The target was a DUF2564 family protein from Bacillaceae.

Target sequence: MTRPSEERYGYNELKQVEMAIKSAEHMVGQATRSMDEGQLQAATQALEDAKKQYYDAFSHQTGVDQAFFEFSSELIDKLSHQLDEARD

Starting binder sequence: HMKKLMNRYFELMEGAFLNPPPLSEEILLNEMDKLDLVVELFIRLIKWIPSKKERRKLIERNIDLLERIKEKYKDVPEANRMGDEMIEKLKAEL

This is the structural model for those sequences.
């Protein structure tokens, strides 16, 4: 159970980043299994969108925020390397 | 460097919830809402660790952290409910 959104300091911003990363994870997985150029381009765009949202949200700096951004950064890095290995 | 990342996570969570504790119940609950998102990322990250033994060890360590948070805030029922939900997510990965 969650509290009303006006009482969630930074939560909605982090939730949006999490959802963008989740979408990128899905698209990267599909694209690297198919190796379809159109899907690889779409996955690249989804990952770029997640990176942008990550940086826009970076201003929140509690310990929980730090852990969130460090875990998000690591996932983004892993997806980037997965795509790099798929491109020729 | 997954090991360093996970050790840092546990250090950050101890500092966020245990030493020093959040200033108010409202701040505590807001930080626990965010912790739920971090736990979801944790679960995704450990799937990149090939060793099943290491994955289980990290999951159990995270459950222990959440049990310690629940004990510290045992007088805050919503925090305990949130902690229980996160523990259930982690146990599903064992």
């Amino acid at each position: 159970m969650t509290r009303p959104s006006e009482e969630r300091y930074g939560y909605n911003e982090l939730k949006q980043v999490e959802m963008a990363i989740k979408s990128a994870e899905h698209m990267v997985g599909q694209a690297t299994r198919s190796m379809d150029e159109g899907q690889l381009q779409a996955a690249t765009q989804a990952l770029e969108d997640a990176k942008k949202q990550y940086y826009d949200a970076f201003s929140h700096q509690t310990g929980v925020d730090q852990a969130f951004f460090e875990f998000s950064s690591e996932l983004i890095d892993k997806l980037s390397h997965q795509l790099d290995e798929a491109r020729d | 460097h997954m090991k360093k990342l996970m050790n840092r996570y546990f250090e950050l969570m101890e500092g966020a919830f245990l030493n020093p504790p959040p200033l108010s119940e409202e701040i505590l609950l807001n930080e626990m809402d965010k912790l739920d998102l971090v736990v979801e990322l944790f679960i995704r990250l450990i799937k990149w660790i090939p060793s099943k033994k290491e994955r289980r060890k990290l999951i159990e360590r995270n459950i222990d952290l959440l049990e310690r948070i629940k004990e510290k805030y045992k007088d805050v029922p919503e925090a305990n409910r949130m902690g229980d939900e996160m523990i259930e997510k982690l146990k599903a990965e064992l």

Every structure here is a computed model, and every verdict on binding comes from a prediction about the interface, with nothing measured.

Modelling placed the V38L mutant above the starting design. In the binder's second helix, Val38 had rested against target Ala67, Phe68 and Phe71, and leucine kept the same partners. Its longer side chain probably filled this hydrophobic patch more snugly. The mutant became the baseline.

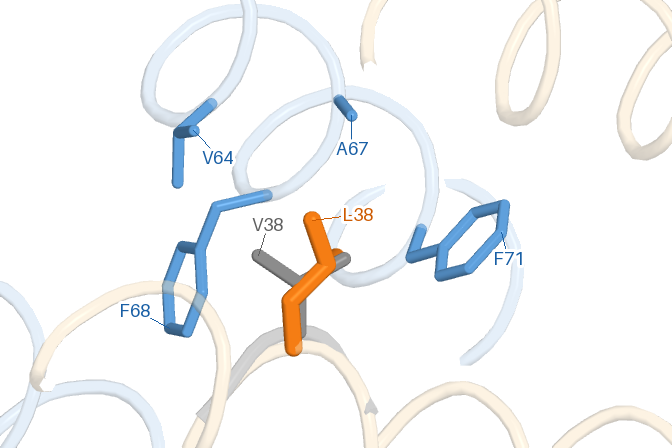
V38L beside target Val64, Ala67, Phe68 and Phe71, with the old side chain gray, the new one orange and target residues blue. Here and below, any dashes link polar atoms that lie close in one sampled model; the description keeps to bonds found in a majority of the models.

M13S reduced predicted binding relative to the baseline. Met13, in the binder's first helix, had lain against target Val64, and the serine mutant could not be placed reliably. A small polar side chain presumably made a poor cover for that valine.

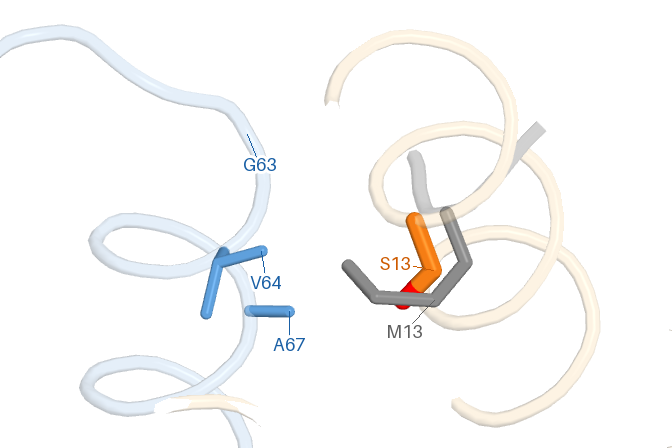
M13S with target Gly63, Val64 and Ala67.

For D33Q, L35F and L37A together, predicted binding was down. In the second helix, binder Asp33 had formed a salt bridge with target Arg8, Leu35 had grazed target Val64, and Leu37 had met target Tyr11, Leu14, Lys15 and Phe68. The new complex was uncertain. Losing a charge pair or hydrophobic bulk could have hurt, but the replacements were not separated.

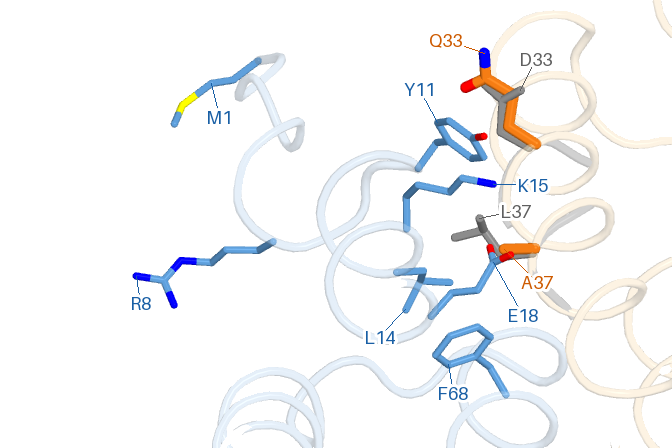
L37A and D33Q with target Met1, Arg8, Tyr11, Leu14, Lys15, Glu18 and Phe68.

The prediction for N30Q fell below the baseline. Asn30, in the binder's second helix, had sat against target Tyr9, whereas glutamine only brushed target Arg8. The amide was retained, so the extra length may have carried it away from the tyrosine.

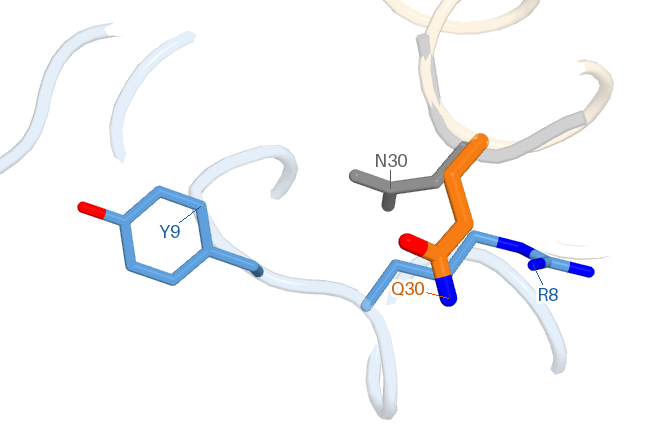
N30Q with target Arg8 and Tyr9.

L5F weakened the computed binding. Leu5, early in the binder's first helix, had touched target Glu70, Phe71 and Glu74. Phenylalanine gave no dependable model of the complex, so the contacts left the loss unexplained.

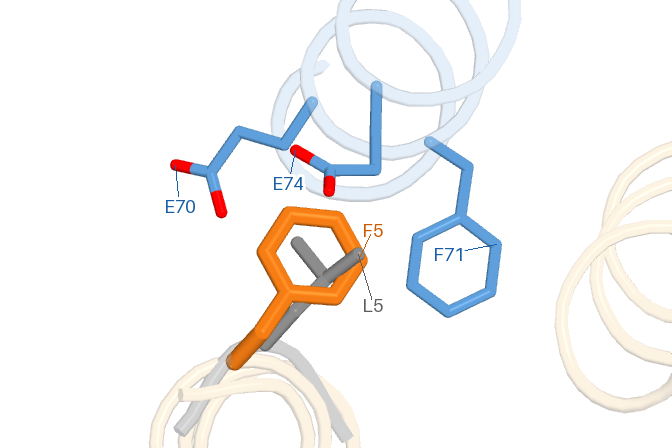
L5F with target Glu70, Phe71 and Glu74.

With Y9I, L35I and W48D combined, expected binding was sharply down. Binder Tyr9 in the first helix had leaned on target Phe71, while in the second Leu35 had skimmed target Val64 and Trp48 had lain against target Lys78. No trustworthy arrangement emerged. Removing both aromatic side chains plausibly cost packing that an aspartate near the lysine could not repay, though no single replacement could be blamed.

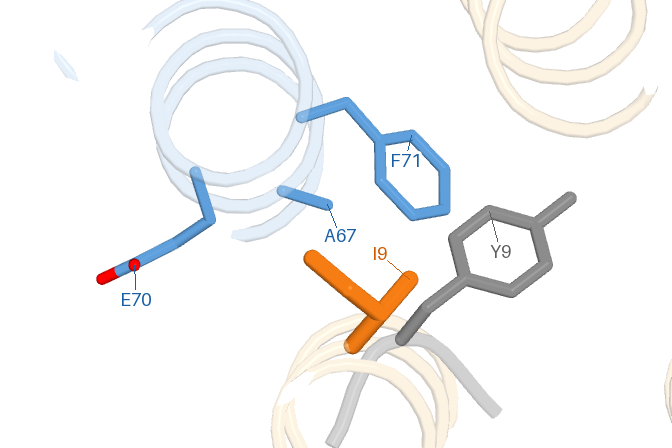
Y9I with target Ala67, Glu70 and Phe71.

The mutant carrying L5I, R8K and L37F ranked below the baseline in the prediction. Binder Arg8, in the first helix, had hydrogen-bonded to target Gln66 and paired with target Glu70, while Leu5 and Leu37 had supplied nonpolar contacts, including target Phe71 and Phe68 respectively. Each replacement kept the broad chemistry but altered the shape. With the mutant's placement uncertain, the cause stayed unresolved.

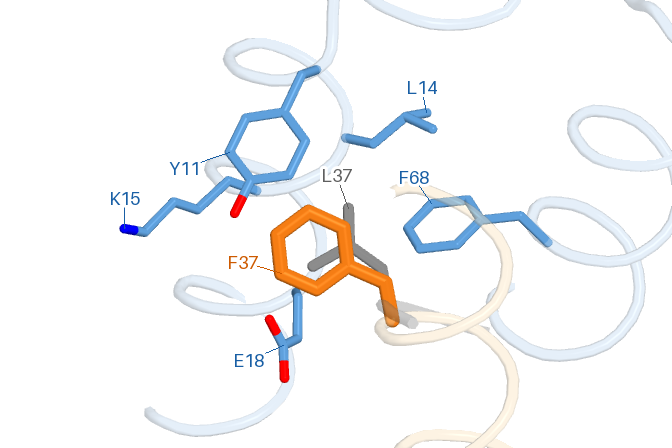
L37F with target Tyr11, Leu14, Lys15, Glu18 and Phe68.

L45M lowered predicted binding. Leu45, in the binder's second helix, had nestled against target Phe71, Glu74 and Leu75, and the methionine mutant had no well-defined position on the target. Both residues are hydrophobic, so leucine's compact, branched shape may have mattered.

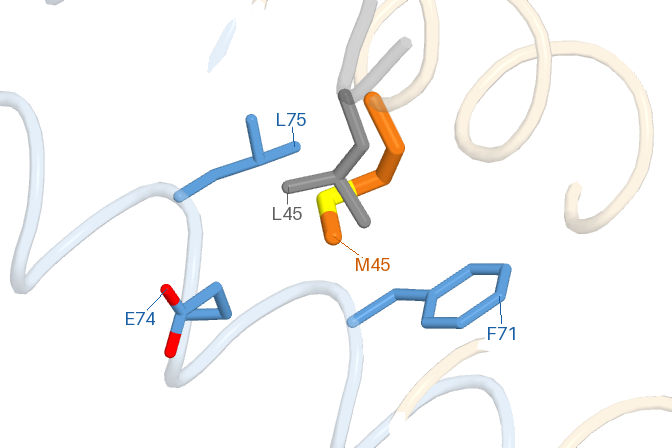
L45M with target Phe71, Glu74 and Leu75.

For L38W, the modelled binding was about flat. Tryptophan kept the leucine's contacts with target Ala67, Phe68 and Phe71, but binder Leu12 lost target Gly63 and Gln66, and binder Met13 lost target Val64. The large ring seemed to fit at the expense of the first helix's packing. Leu38 stayed.

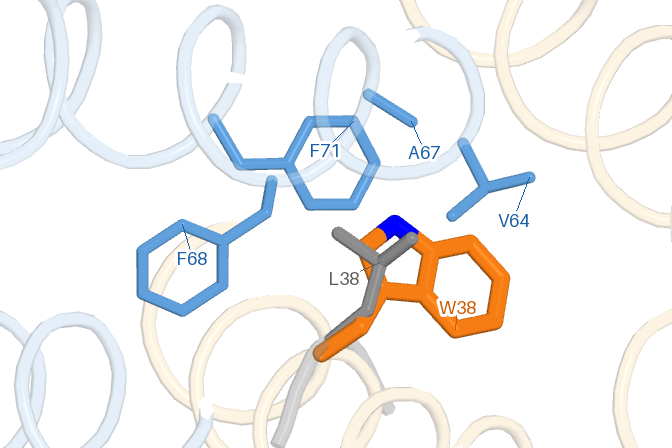
L38W with target Val64, Ala67, Phe68 and Phe71.

The calculation put L12N, N30G and K34I, made together, below the baseline. Binder Leu12 had covered target Gly63, Gln66 and Ala67, and Asn30 had met target Tyr9. Lys34, in the second helix, had touched target Leu14 and formed a salt bridge with target Asp65. The mutant could not be positioned with confidence. Lost packing, the lost charge and a helix-weakening glycine were all possible causes.

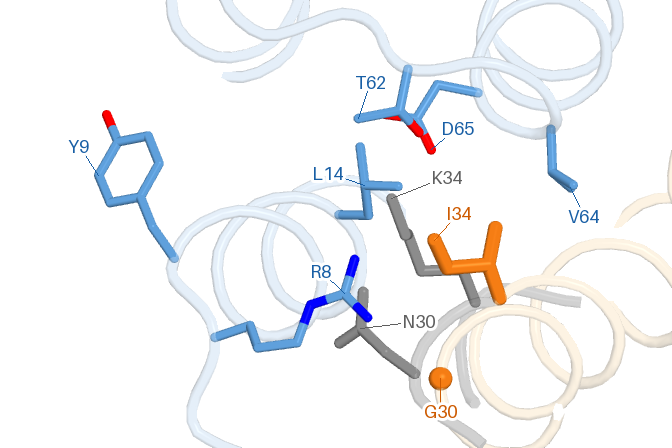
K34I and N30G with target Arg8, Tyr9, Leu14, Thr62, Val64 and Asp65.

R44K did essentially nothing to predicted binding. Arg44, in the binder's second helix, had bridged to target Glu18 and Glu25 and touched target Leu75, but also lay close to the like charge of target Lys22. Lysine kept the Glu25 bridge and the Leu75 contact, which apparently sufficed. The baseline retained arginine.

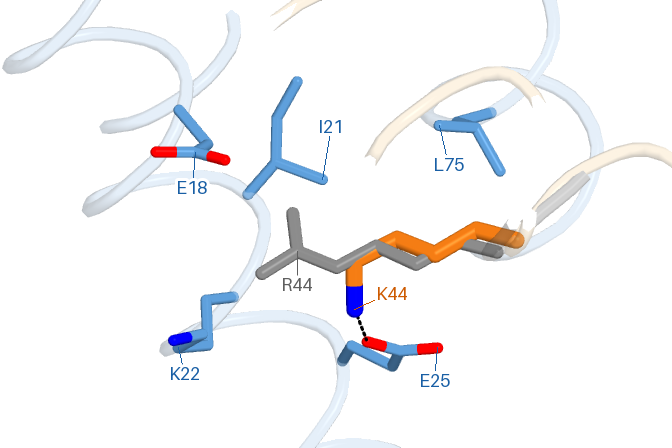
R44K with target Glu18, Ile21, Lys22, Glu25 and Leu75.

With L38A, computed binding went down. Binder Leu38 had filled the space by target Ala67, Phe68 and Phe71, and the alanine mutant yielded no reliable complex. Together with the valine and tryptophan results, this suggested that the patch was best served by a hydrophobic side chain of at least leucine's size.

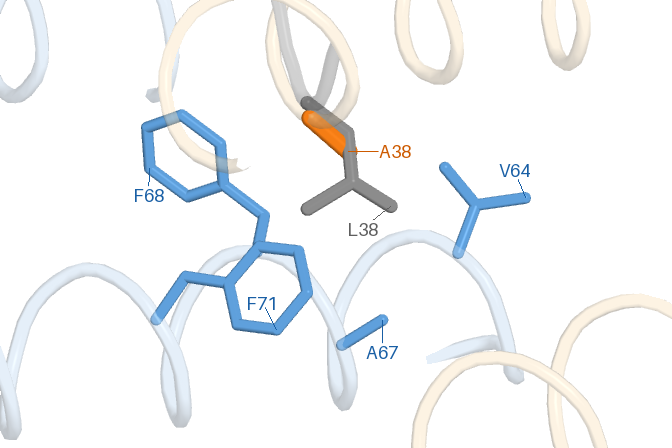
L38A with target Val64, Ala67, Phe68 and Phe71.

Modelling left R8N about level with the baseline. Binder Arg8 had offered a salt bridge to target Glu70 and a hydrogen bond to target Gln66, whereas asparagine only hydrogen-bonded to Glu70. The positive charge therefore looked dispensable, although the replacement was not adopted.

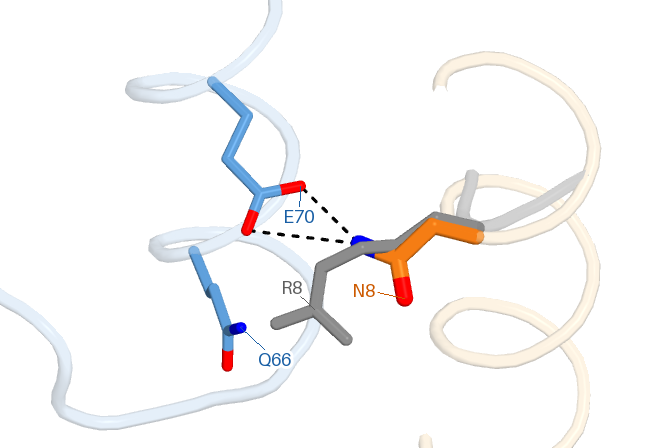
R8N with target Gln66 and Glu70.

L37W greatly improved predicted binding. Binder Leu37 had contacted target Tyr11, Leu14, Lys15 and Phe68, while tryptophan met a different set: target Val17, Glu18, Ile21, Tyr54 and Phe58. Binder Lys34 also gained Tyr54 and Phe58. The broad indole ring probably filled a hydrophobic, partly aromatic pocket that leucine had not used. That apparently outweighed binder Arg44 losing its bridge to target Glu18 and binder Asp33 leaving target Tyr11. This mutant became the baseline.

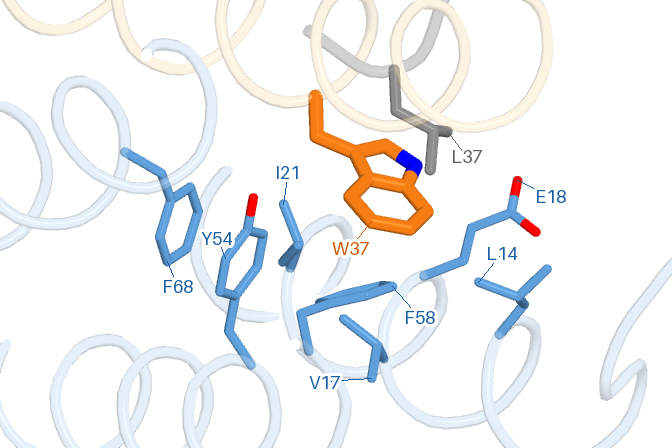
L37W with target Leu14, Val17, Glu18, Ile21, Tyr54, Phe58 and Phe68.

For W37T, expected binding was far down. Binder Trp37 had reached from target Val17 and Ile21 to Tyr54 and Phe58, and the threonine mutant could not be placed securely. A short, partly polar side chain was unlikely to span that pocket.

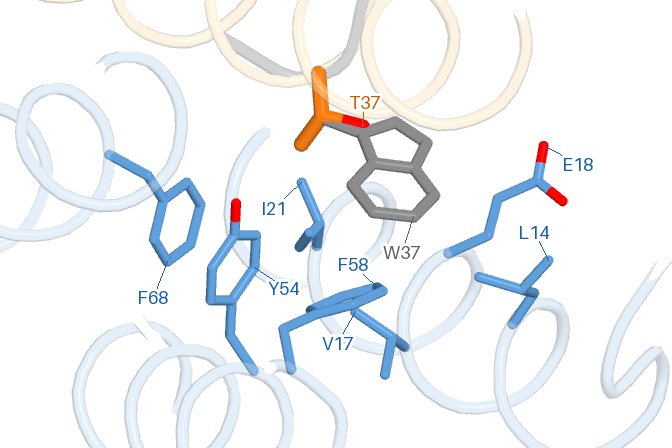
W37T, laid onto the earlier design's pose, with target Leu14, Val17, Glu18, Ile21, Tyr54, Phe58 and Phe68.

The prediction put E31N well below the baseline. Glu31, in the binder's second helix, had touched and hydrogen-bonded to Thr62 in a target loop, despite the nearby like charge of target Asp65. The asparagine complex was uncertain. Although it removed that repulsion, the shorter, neutral side chain may have been unable to keep the hydrogen bond.

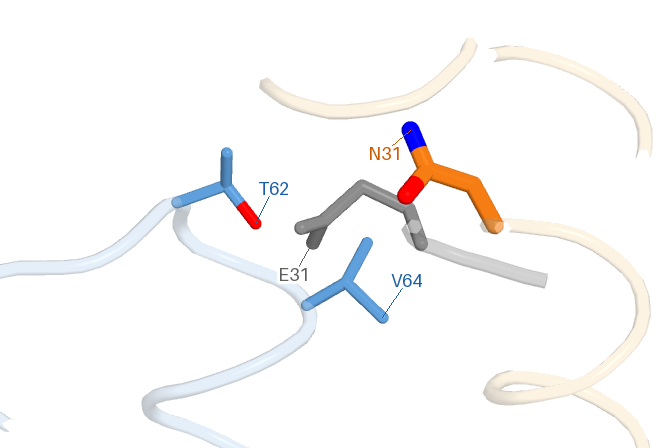
E31N with target Thr62 and Val64.

W48L made little difference to computed binding. Trp48, late in the binder's second helix, had touched target Thr32, Lys78 and Gln82, and leucine retained only Lys78. The ring's wider reach seemed to add little, but Trp48 remained in the baseline.

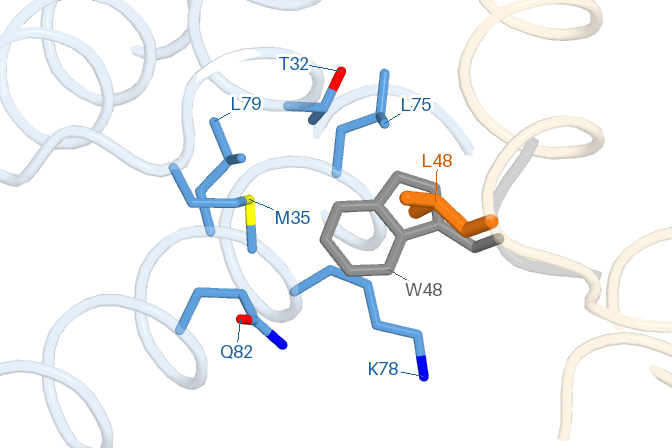
W48L with target Thr32, Met35, Leu75, Lys78, Leu79 and Gln82.

With Y9F, L38V and R44D together, predicted binding was steeply down. Binder Phe9 kept the tyrosine's contact with target Phe71, but Val38 lost target Val64 and Ala67. Binder Arg44 had held target Glu25 by a salt bridge and a backbone hydrogen bond. Aspartate instead brought a like charge to Glu25, though it paired with target Lys22. Binder Trp37 also shifted from target Val17 toward Tyr11, Lys15 and Phe68, and binder Lys34 lost target Tyr54 and Phe58. Valine had already fared worse than leucine, and the charge reversal may have added to the loss.

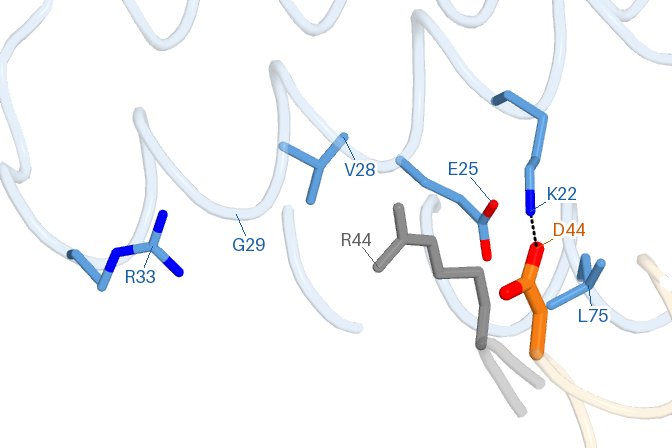
R44D with target Lys22, Glu25, Val28, Gly29, Arg33 and Leu75.

Modelling placed the mutant with L5Y, D33E and L41F above the baseline. In the binder's second helix, Phe41 kept the leucine's contacts with target Phe68, Phe71, Ser72 and Leu75 and added Ile21, Glu25 and Leu47. Binder Tyr5 kept target Glu74 but lost Glu70 and Phe71. Binder Glu33 gave up the aspartate's bridge to target Arg8 and approached the like charge of target Glu18, while binder Leu38 lost target Val64. Fuller packing by Phe41 was the likeliest source of the gain, but it was never tested alone. All three replacements were kept.

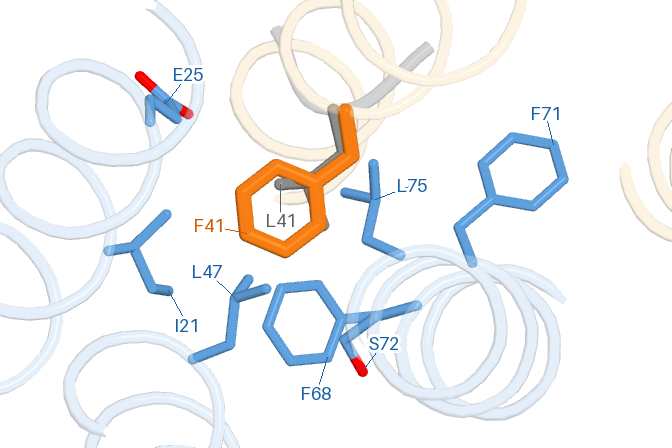
L41F with target Ile21, Glu25, Leu47, Phe68, Phe71, Ser72 and Leu75.

That mutant was the best design overall. It carried L5Y, D33E, L37W, V38L and L41F, had a confidently modelled interface, and was predicted to bind far better than the starting design.

Final binder sequence: HMKKYMNRYFELMEGAFLNPPPLSEEILLNEMEKLDWLVEFFIRLIKWIPSKKERRKLIERNIDLLERIKEKYKDVPEANRMGDEMIEKLKAEL

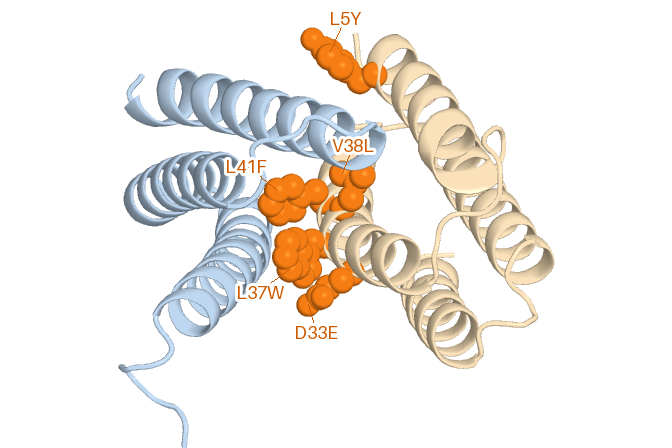
The whole final complex, with the target pale blue, the binder pale orange and the side chains that differ from the start as orange spheres.

The predictions favored a substantial hydrophobic core on the binder's second helix. Tryptophan at 37, against target Val17, Ile21, Tyr54 and Phe58, gave the largest predicted gain. Leucine suited 38, beside target Ala67, Phe68 and Phe71, where tryptophan added nothing, and leucine was preferred to methionine at 45. Phenylalanine at 41 was promising, though supported only in combination. In the first helix, the models favored keeping Met13 against target Val64, with weaker evidence from combined replacements for Tyr9 and Leu12.

Among the binder's polar positions, the predictions favored Glu31 for its hydrogen bond to target Thr62, and asparagine over glutamine at 30. Arginine or lysine served at 44, near target Glu25, while the value of Lys34's bridge to target Asp65 was never isolated. Position 8 tolerated asparagine and position 48 leucine. The changes to avoid, by these calculations, were small side chains at 13, 37 or 38, asparagine at 31, phenylalanine at 5 and, less certainly, aspartate at 44 or 48.